# Fitting a helical minibinder to a gene transfer agent protein

How do you cover a surface where greasy side chains sit right beside charged ones? Burying hydrocarbon tends to help proteins associate, but burying a charge strips away its water, and that cost has to be repaid. This site, on a gene transfer agent family protein from Hyphomicrobiales, poses that problem across a group of helices and a neighboring strand. Every structure and every shift in binding described here comes from computation, not from measurement.

Target sequence: MAGFDARVTIPWADGDHVFRLALDQLLELQDKTDAGPMELMVRLRGQRWRVQDLRETIRLGLIGGGKPPAEALVLVRRYVDGRPLLESIPVALEIIVAALTMPEDAGGGKVAAEMETGASPPPPSTDAAPSSGLGPTPSEQ

Starting binder: HLSKKEKKEIERKRKIKNIRSRFKRQTKVLTQSLIEFIKEKIKNGEGIKKIIKAIADLLFFMSIVLTRLLKQLIAALNM

The predicted pose of the binder on its target:
Amino acid sequence: MAGFDARVTIPWADGDHVFRLALDQLLELQDKTDAGPMELMVRLRGQRWRVQDLRETIRLGLIGGGKPPAEALVLVRRYVDGRPLLESIPVALEIIVAALTMPEDAGGGKVAAEMETGASPPPPSTDAAPSSGLGPTPSEQ
Amino acid sequence: HLSKKEKKEIERKRKIKNIRSRFKRQTKVLTQSLIEFIKEKIKNGEGIKKIIKAIADLLFFMSIVLTRLLKQLIAALNM
Repeated sequence: MAGFDARVTIPWADGDHVFRLALDQLLELQDKTDAGPMELMVRLRGQRWRVQDLRETIRLGLIGGGKPPAEALVLVRRYVDGRPLLESIPVALEIIVAALTMPEDAGGGKVAAEMETGASPPPPSTDAAPSSGLGPTPSEQ
Repeated sequence: HLSKKEKKEIERKRKIKNIRSRFKRQTKVLTQSLIEFIKEKIKNGEGIKKIIKAIADLLFFMSIVLTRLLKQLIAALNM
């Protein structure tokens, strides 16, 4: 299927890694974080994340992207647990966004109107409000 | 028969295409999210100072995400 597969390749840690939260990974992520994927997005952009939200999103994203679980754990221990956690937030957000939205091409690769749901702004896909800040602090102080 | 230079250029173009796609996706999601977040704060009757702080924090978060992508683009352009 040429459409949605939730896969994204991100330069992270020691190179380019493929991330994907398939249904199995989303269910486990929901269990591990006690939050659905939209709530996790809200937590990330609102600076209300928990350590587990970052760690498990990246770990399960690696597994769903094809990494053996043991290898995913090693990477997470080294590059999430061993690094400032703020570095993991943009990566975790990209992984979740890739699981919840369609890829955005130039808008002309496919008939964009093929998905009539996309003709009007889909209300929920924009509900992932960004944490803002021309300054360094998030609004959810 | 591809030279080392040609293989490197193919990889560079692939990375740039990946970064452009991710930038467009994140920009769209974050912009739409900012609009809806502000609407929700107004609907809930939150005070103007809280709304302004929420906008500032959202813009800061957007800048973090998008700056990371721009740094990746610069790195790819320098390959």

The binder begins with two helices against the target. On the first, Arg22 forms a salt bridge with target Glu94, while Arg25 and Val29 rest against target Val97. On the second, Phe61 sits among target Leu44, Arg45, Ile89 and Leu93. Each round alters the best design so far, initially this one.

## Round 1

Ser33→Val + Arg68→Tyr is computed to be unfavorable. Ser33, on the first helix, only grazes target Arg45. Arg68, on the second, hydrogen-bonds to the backbone of target Pro11, leans on Pro90 and pairs with Glu94. Tyrosine cannot supply that positive charge, a plausible cause, but the variant has no reliable modelled placement and either change could be responsible.

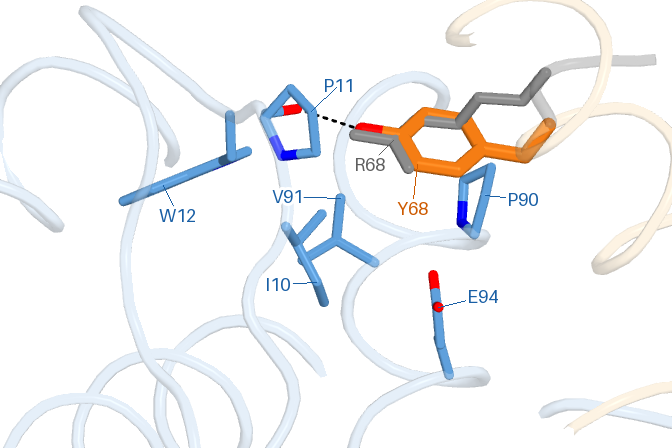
Arg68→Tyr near target Pro11, Pro90 and Glu94, with the old side chain gray, the new one orange and target residues blue. Each close-up shows one of several predicted models, with close polar atoms joined by dashes; the description keeps to bonds found in a majority of the models.

## Round 2

Lys53→Met + Asp57→Asn + Val65→Ile, all on the second helix, is computed to be about neutral and is not kept. Position 53 has no lasting contact either way, Asn57 just brushes target Gln47, and Ile65 meets target Pro90 as valine did. The binder shifts, but these side chains seem to add little.

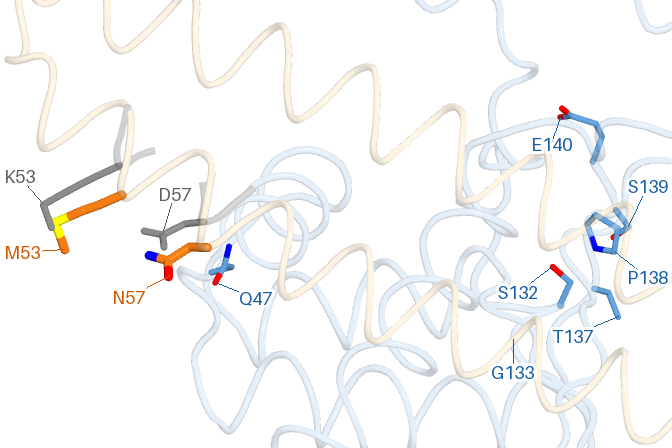
Asp57→Asn and Lys53→Met, shown with target residues including Gln47 and Thr137.

## Round 3

Leu30→Val makes essentially no computed difference, so leucine stays. This first-helix residue only skims target Leu93, and the shorter valine loses even that. As the binder shifts, its Gln26 reaches target Val97 and its Val65 reaches target Leu93, perhaps offsetting a lost hydrogen bond from Arg25 to the backbone of target Thr101.

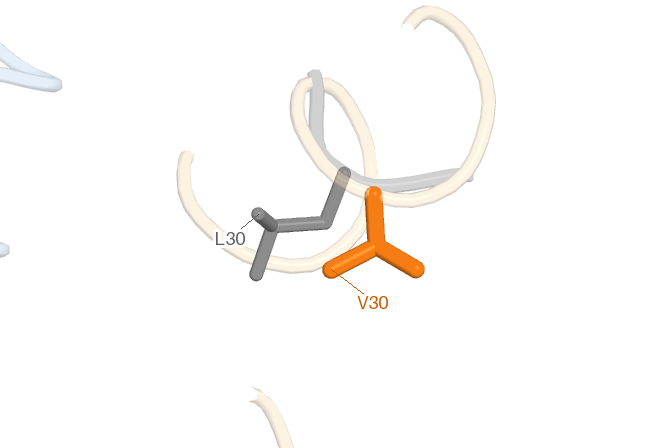
Leu30→Val, with the old binder laid onto the new pose and no target residue close enough to draw.

## Round 4

Phe37→Asp + Leu58→Phe is computed to be favorable, and both changes carry forward. On the first helix, Phe37 had no steady partner, whereas aspartate lies against target Arg45 and forms a salt bridge with it. Position 58, on the second helix, only grazes that arginine before and after.

Trading an idle ring for a complementary charge is the likelier explanation, though it is not tested alone. The binder also moves, pairing its Lys15 with target Asp16 and drawing Val65 away from target Pro90.

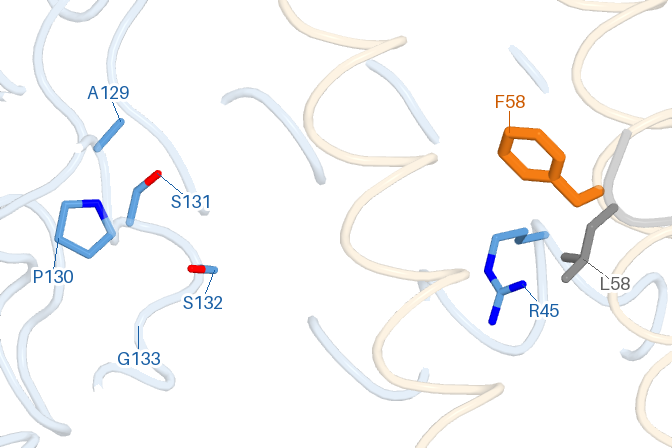
Leu58→Phe, shown with target Arg45 and the stretch from Ala129 to Gly133.

## Round 5

For Asn18→Tyr + Arg68→Lys, the computed effect is unfavorable. On the first helix, Tyr18 turns a faint touch on target Thr9 into close contact and a backbone hydrogen bond. Lys68 still meets target Pro90 but loses arginine's hydrogen bond to the Pro11 backbone. Charge alone may not replace arginine's broad hydrogen-bonding tip, although the tyrosine or the shifted pose could also be at fault.

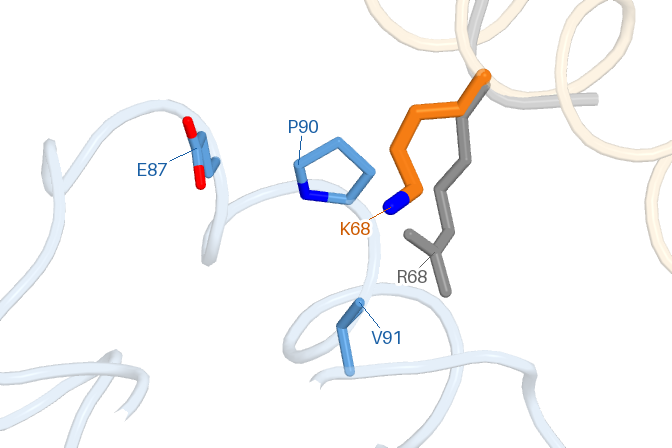
Arg68→Lys near target Glu87, Pro90 and Val91, with the old binder laid onto the new pose.

## Round 6

Ile64→Leu + Val65→Glu is computed to be strongly unfavorable. On the second helix, Ile64 rests against target Pro90, while Val65 currently has no steady contact. Leucine preserves the hydrocarbon character, so suspicion falls on glutamate, which could bring a poorly solvated charge near the proline. That remains an inference, since the variant cannot be placed with confidence.

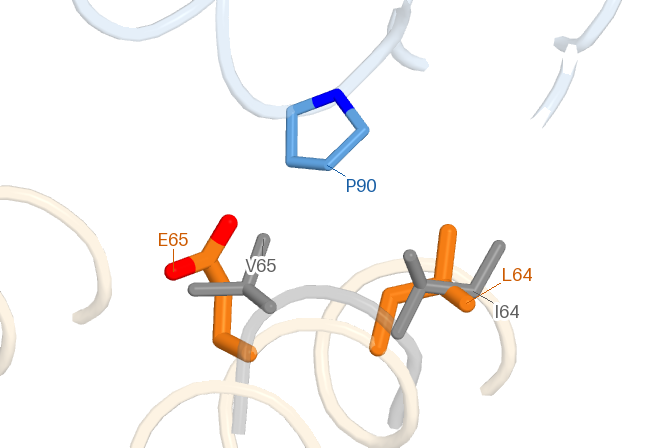
Ile64→Leu and Val65→Glu beside target Pro90, with the variant laid onto the earlier pose.

## Round 7

On its own, Phe61→Leu is computed to be highly unfavorable. In the best design so far, the ring lies against target Arg45 and Ile89. The smaller leucine may fail to span that space in this arrangement, but no trustworthy pose emerges to confirm it.

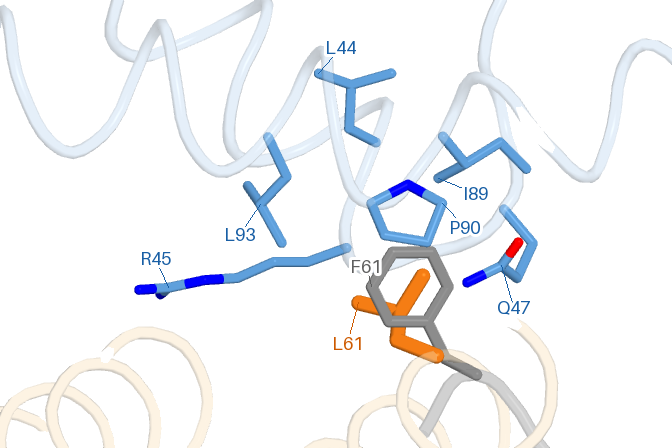
Phe61→Leu among target residues including Leu44, Arg45, Ile89 and Leu93.

## Round 8

The computed result of Arg25→Tyr is very unfavorable. The long arginine side chain runs along target Val97, Ala98, Thr101 and Pro103, a reminder that charged residues also provide packing surface. A rigid ring may be unable to follow that path, though where the variant sits is uncertain.

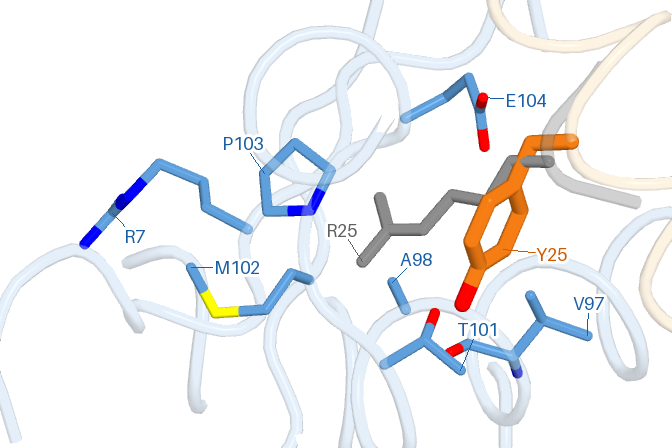
Arg25→Tyr near target Val97, Ala98, Thr101 and Pro103, with the variant laid onto the earlier pose.

## Round 9

Ser33→Asp + Phe61→Leu is computed to be sharply unfavorable. Ser33 hydrogen-bonds to target Arg45, and Phe61 contacts that arginine and target Ile89. Aspartate might seem a natural partner for arginine, but the variant yields no dependable pose. Because Leu61 alone already fares badly in this design, the round says little about Asp33 except that it offers no rescue.

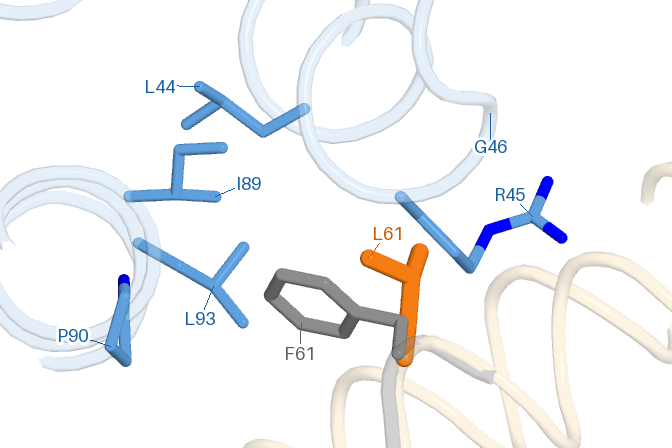
Phe61→Leu near target Arg45, Ile89 and Leu93, with the variant laid onto the earlier pose.

## Round 10

Gln26→Val + Lys53→Glu + Ile64→Leu is computed to be strongly favorable and becomes the best design so far. On the first helix, Val26 lies against target Glu94 as glutamine did, but has no polar amide to satisfy. Leu64 keeps the contact with target Pro90 and extends to Leu86. Position 53 still has no steady partner.

The binder resettles, bringing Phe60 against target Leu86 and moving Leu30 from target Leu93 to Met41 and Val97. Better nonpolar packing is a reasonable reading, but no single change can claim the credit. Leu64's presence here does strengthen the case against Glu65 in round 6.

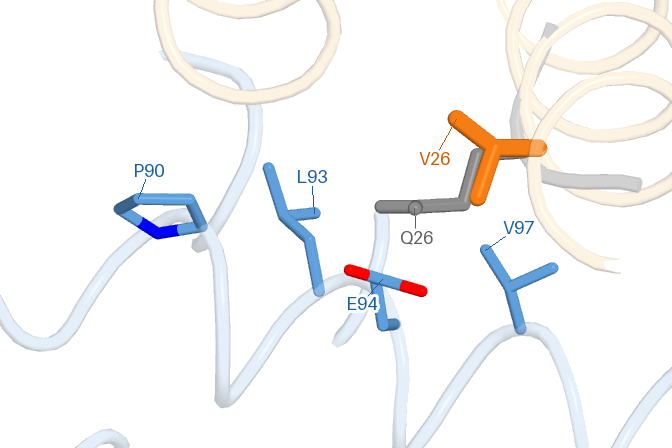
Gln26→Val, shown with target Pro90, Leu93, Glu94 and Val97.

## Round 11

Together, Lys28→Arg + Arg68→Thr are computed to be unfavorable. On the first helix, position 28 exchanges contact with target Met115 for a salt bridge to Glu104 and a hydrogen bond to the Met102 backbone. The short Thr68 keeps target Pro90 but loses the bond to the Pro11 backbone. That loss echoes round 5 and may outweigh the gains, although binder residues 30 and 33 also lose contacts as the pose shifts.

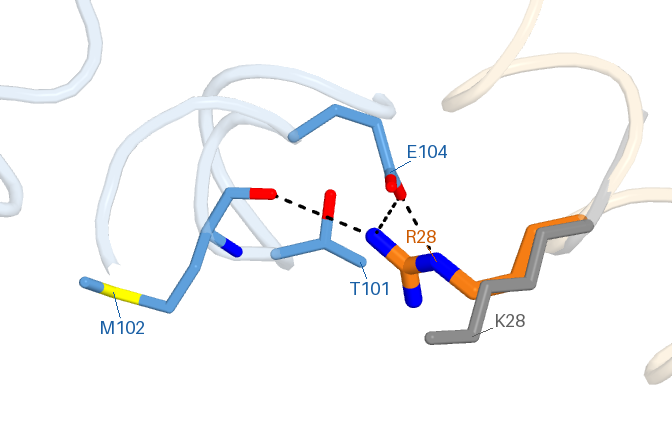
Lys28→Arg near target Thr101, Met102 and Glu104, with the old binder laid onto the new pose.

## Round 12

Ser3→Gly + Lys28→Arg leaves computed binding about level and is set aside. Position 3 lies in a loop without steady target contact, and Arg28 now only brushes target Thr101 and Glu104. Its salt bridge from round 11 therefore looks unreliable, and Thr68 looks the likelier source of that round's setback.

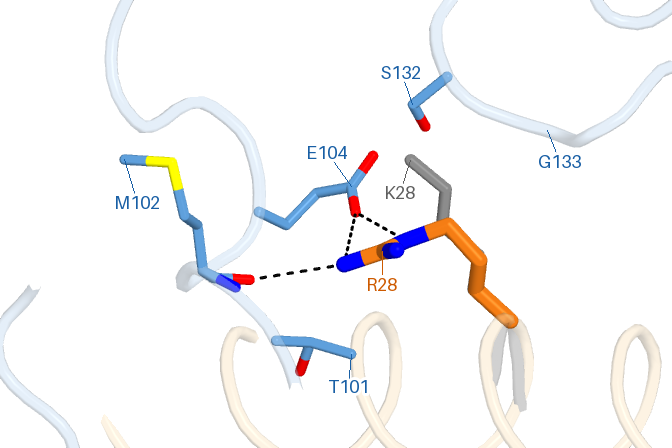
Lys28→Arg with target residues including Thr101 and Glu104, the old binder laid onto the new pose.

## Round 13

Asn18→Ser + Val26→Ile + Val29→Phe is computed to be unfavorable by a wide margin. Serine loses asparagine's hydrogen bond to the backbone of target Thr9. Ile26 adds target Leu93 and Val97 to its contacts, while Phe29 meets the same target residues as valine: Met41, Val97 and Thr101.

Nearby, binder Leu30 moves off target Met41 and Val97 and onto Leu93. Crowding by the larger side chains, the missing hydrogen bond, or both could explain the result.

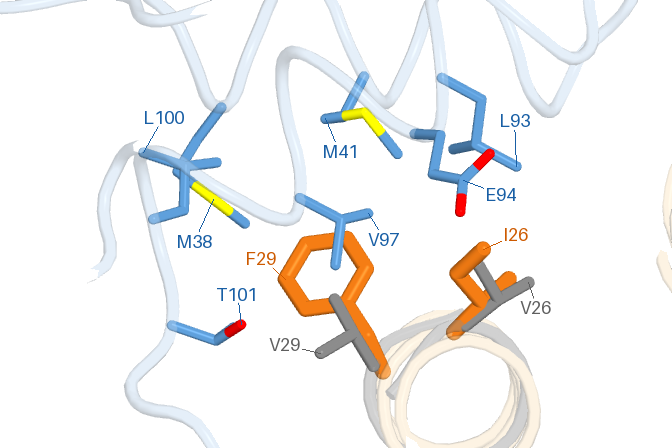
Val29→Phe and Val26→Ile, shown with target residues including Met41, Leu93, Val97 and Thr101.

## Round 14

Phe61→Leu is computed to be favorable this time, and it is kept. Since round 10, the ring has been lying against target Arg45, Gly46, Trp49 and Ile89. Leucine keeps target Arg45 and reaches Leu44 and Leu93, good nonpolar partners for its branched tip. Binder Lys15 also regains its salt bridge with target Asp16.

The same change was highly unfavorable in round 7. Only the round 10 changes separate the two backgrounds, so they presumably reposition the helix enough for leucine to fit.

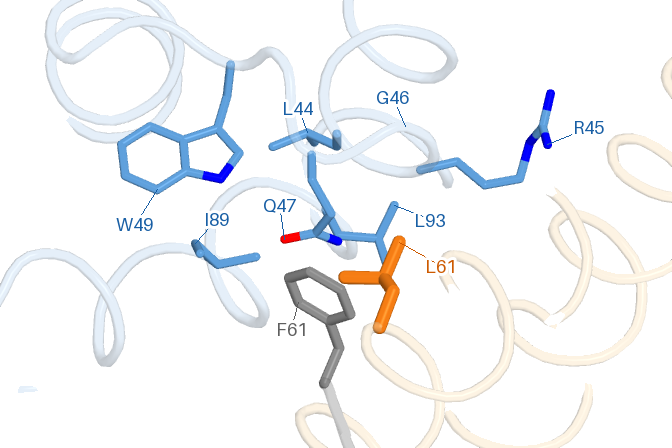
Phe61→Leu among target residues including Leu44, Arg45, Trp49, Ile89 and Leu93.

## Round 15

With Leu30→Val + Glu53→Lys, the computed outcome is favorable, and both changes carry forward. Val30 retains target Leu93 and adds Arg45, while the restored Lys53 just grazes target Gly46. The binder shifts so that Val26 gains target Leu93 and Val97, though Leu61 leaves target Leu44.

Valine at position 30 was neutral in round 3. It may suit the remodelled interface better, but the charge reversal at position 53 could also contribute.

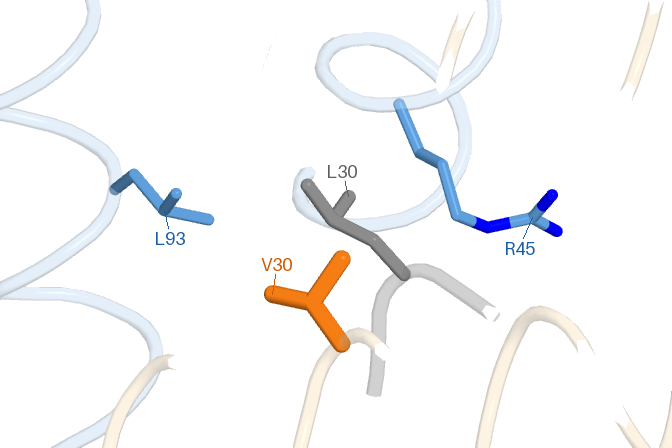
Leu30→Val beside target Arg45 and Leu93.

## Round 16

Lys17→Met is computed to be roughly neutral and is not adopted. Neither side chain at this first-helix position makes lasting contact with the target. A shift in pose adds contacts for binder Arg25 and Val29 around target Thr101, with no clear predicted benefit.

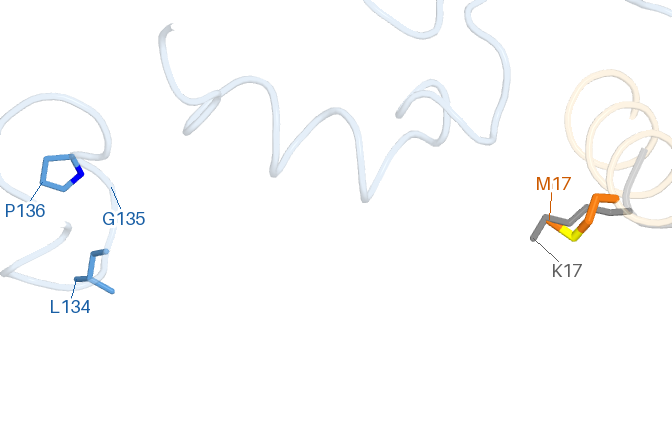
Lys17→Met, shown with target Leu134, Gly135 and Pro136.

## Round 17

Phe60→Arg brings no appreciable computed change, so phenylalanine stays. The second-helix ring rests against target Gln47, which arginine only skims, and binder Arg25 loses its hydrogen bond to the backbone of target Ala98. Tolerance of such different chemistry suggests that position 60 is peripheral.

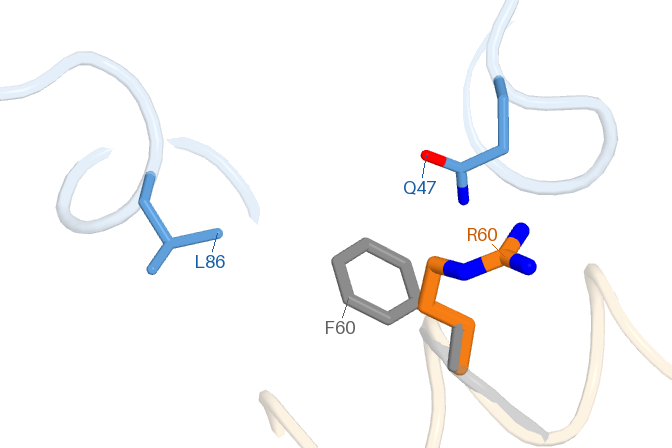
Phe60→Arg near target Gln47 and Leu86.

## The resulting design

The best design overall comes from round 15: HLSKKEKKEIERKRKIKNIRSRFKRVTKVVTQSLIEDIKEKIKNGEGIKKIIKAIADFLFLMSLVLTRLLKQLIAALNM

It carries Gln26→Val + Leu30→Val + Phe37→Asp + Leu58→Phe + Phe61→Leu + Ile64→Leu. Its predicted binding is far more favorable than that of the start, and its interface is modelled with confidence.

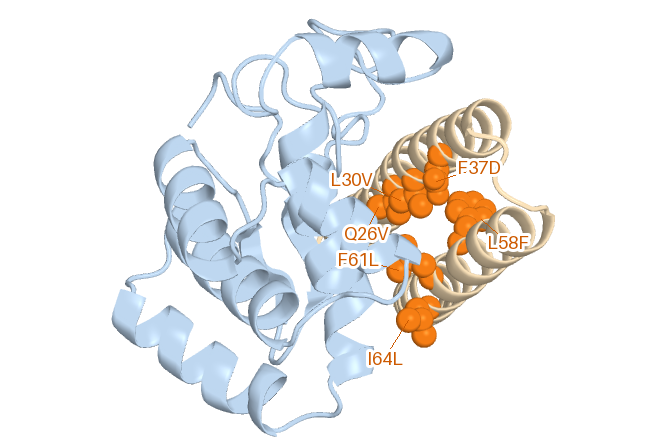
The whole final complex, with the target pale blue, the binder pale orange and side chains that differ from the start as orange spheres.

## What this target wants

The predictions favor a center of modest, branched hydrocarbon side chains. Binder Val26, Val29 and Val30 together cover target Leu93 and Val97, while binder Leu61, Leu64 and Val65 cover target Ile89, Pro90 and Leu93. The preferred size depends on the neighbors: position 61 favors phenylalanine in one background and leucine in another.

Around that center, the favored design answers charge with charge. Binder Asp37 pairs with target Arg45, Arg22 with target Glu94, and Lys15 with target Asp16. Binder Ser33 also hydrogen-bonds to target Arg45, Asn18 and Arg68 bond to the backbone of the target strand, and the flexible Arg25 lies along target Val97, Ala98 and Thr101.

The predictions argue directly against tyrosine at binder position 25. Evidence from combined changes also discourages replacing Arg68, placing an acid at position 65, or enlarging positions 26 and 29 while shortening Asn18. Positions 3, 17 and 60 tolerate the changes tried, with no predicted gain.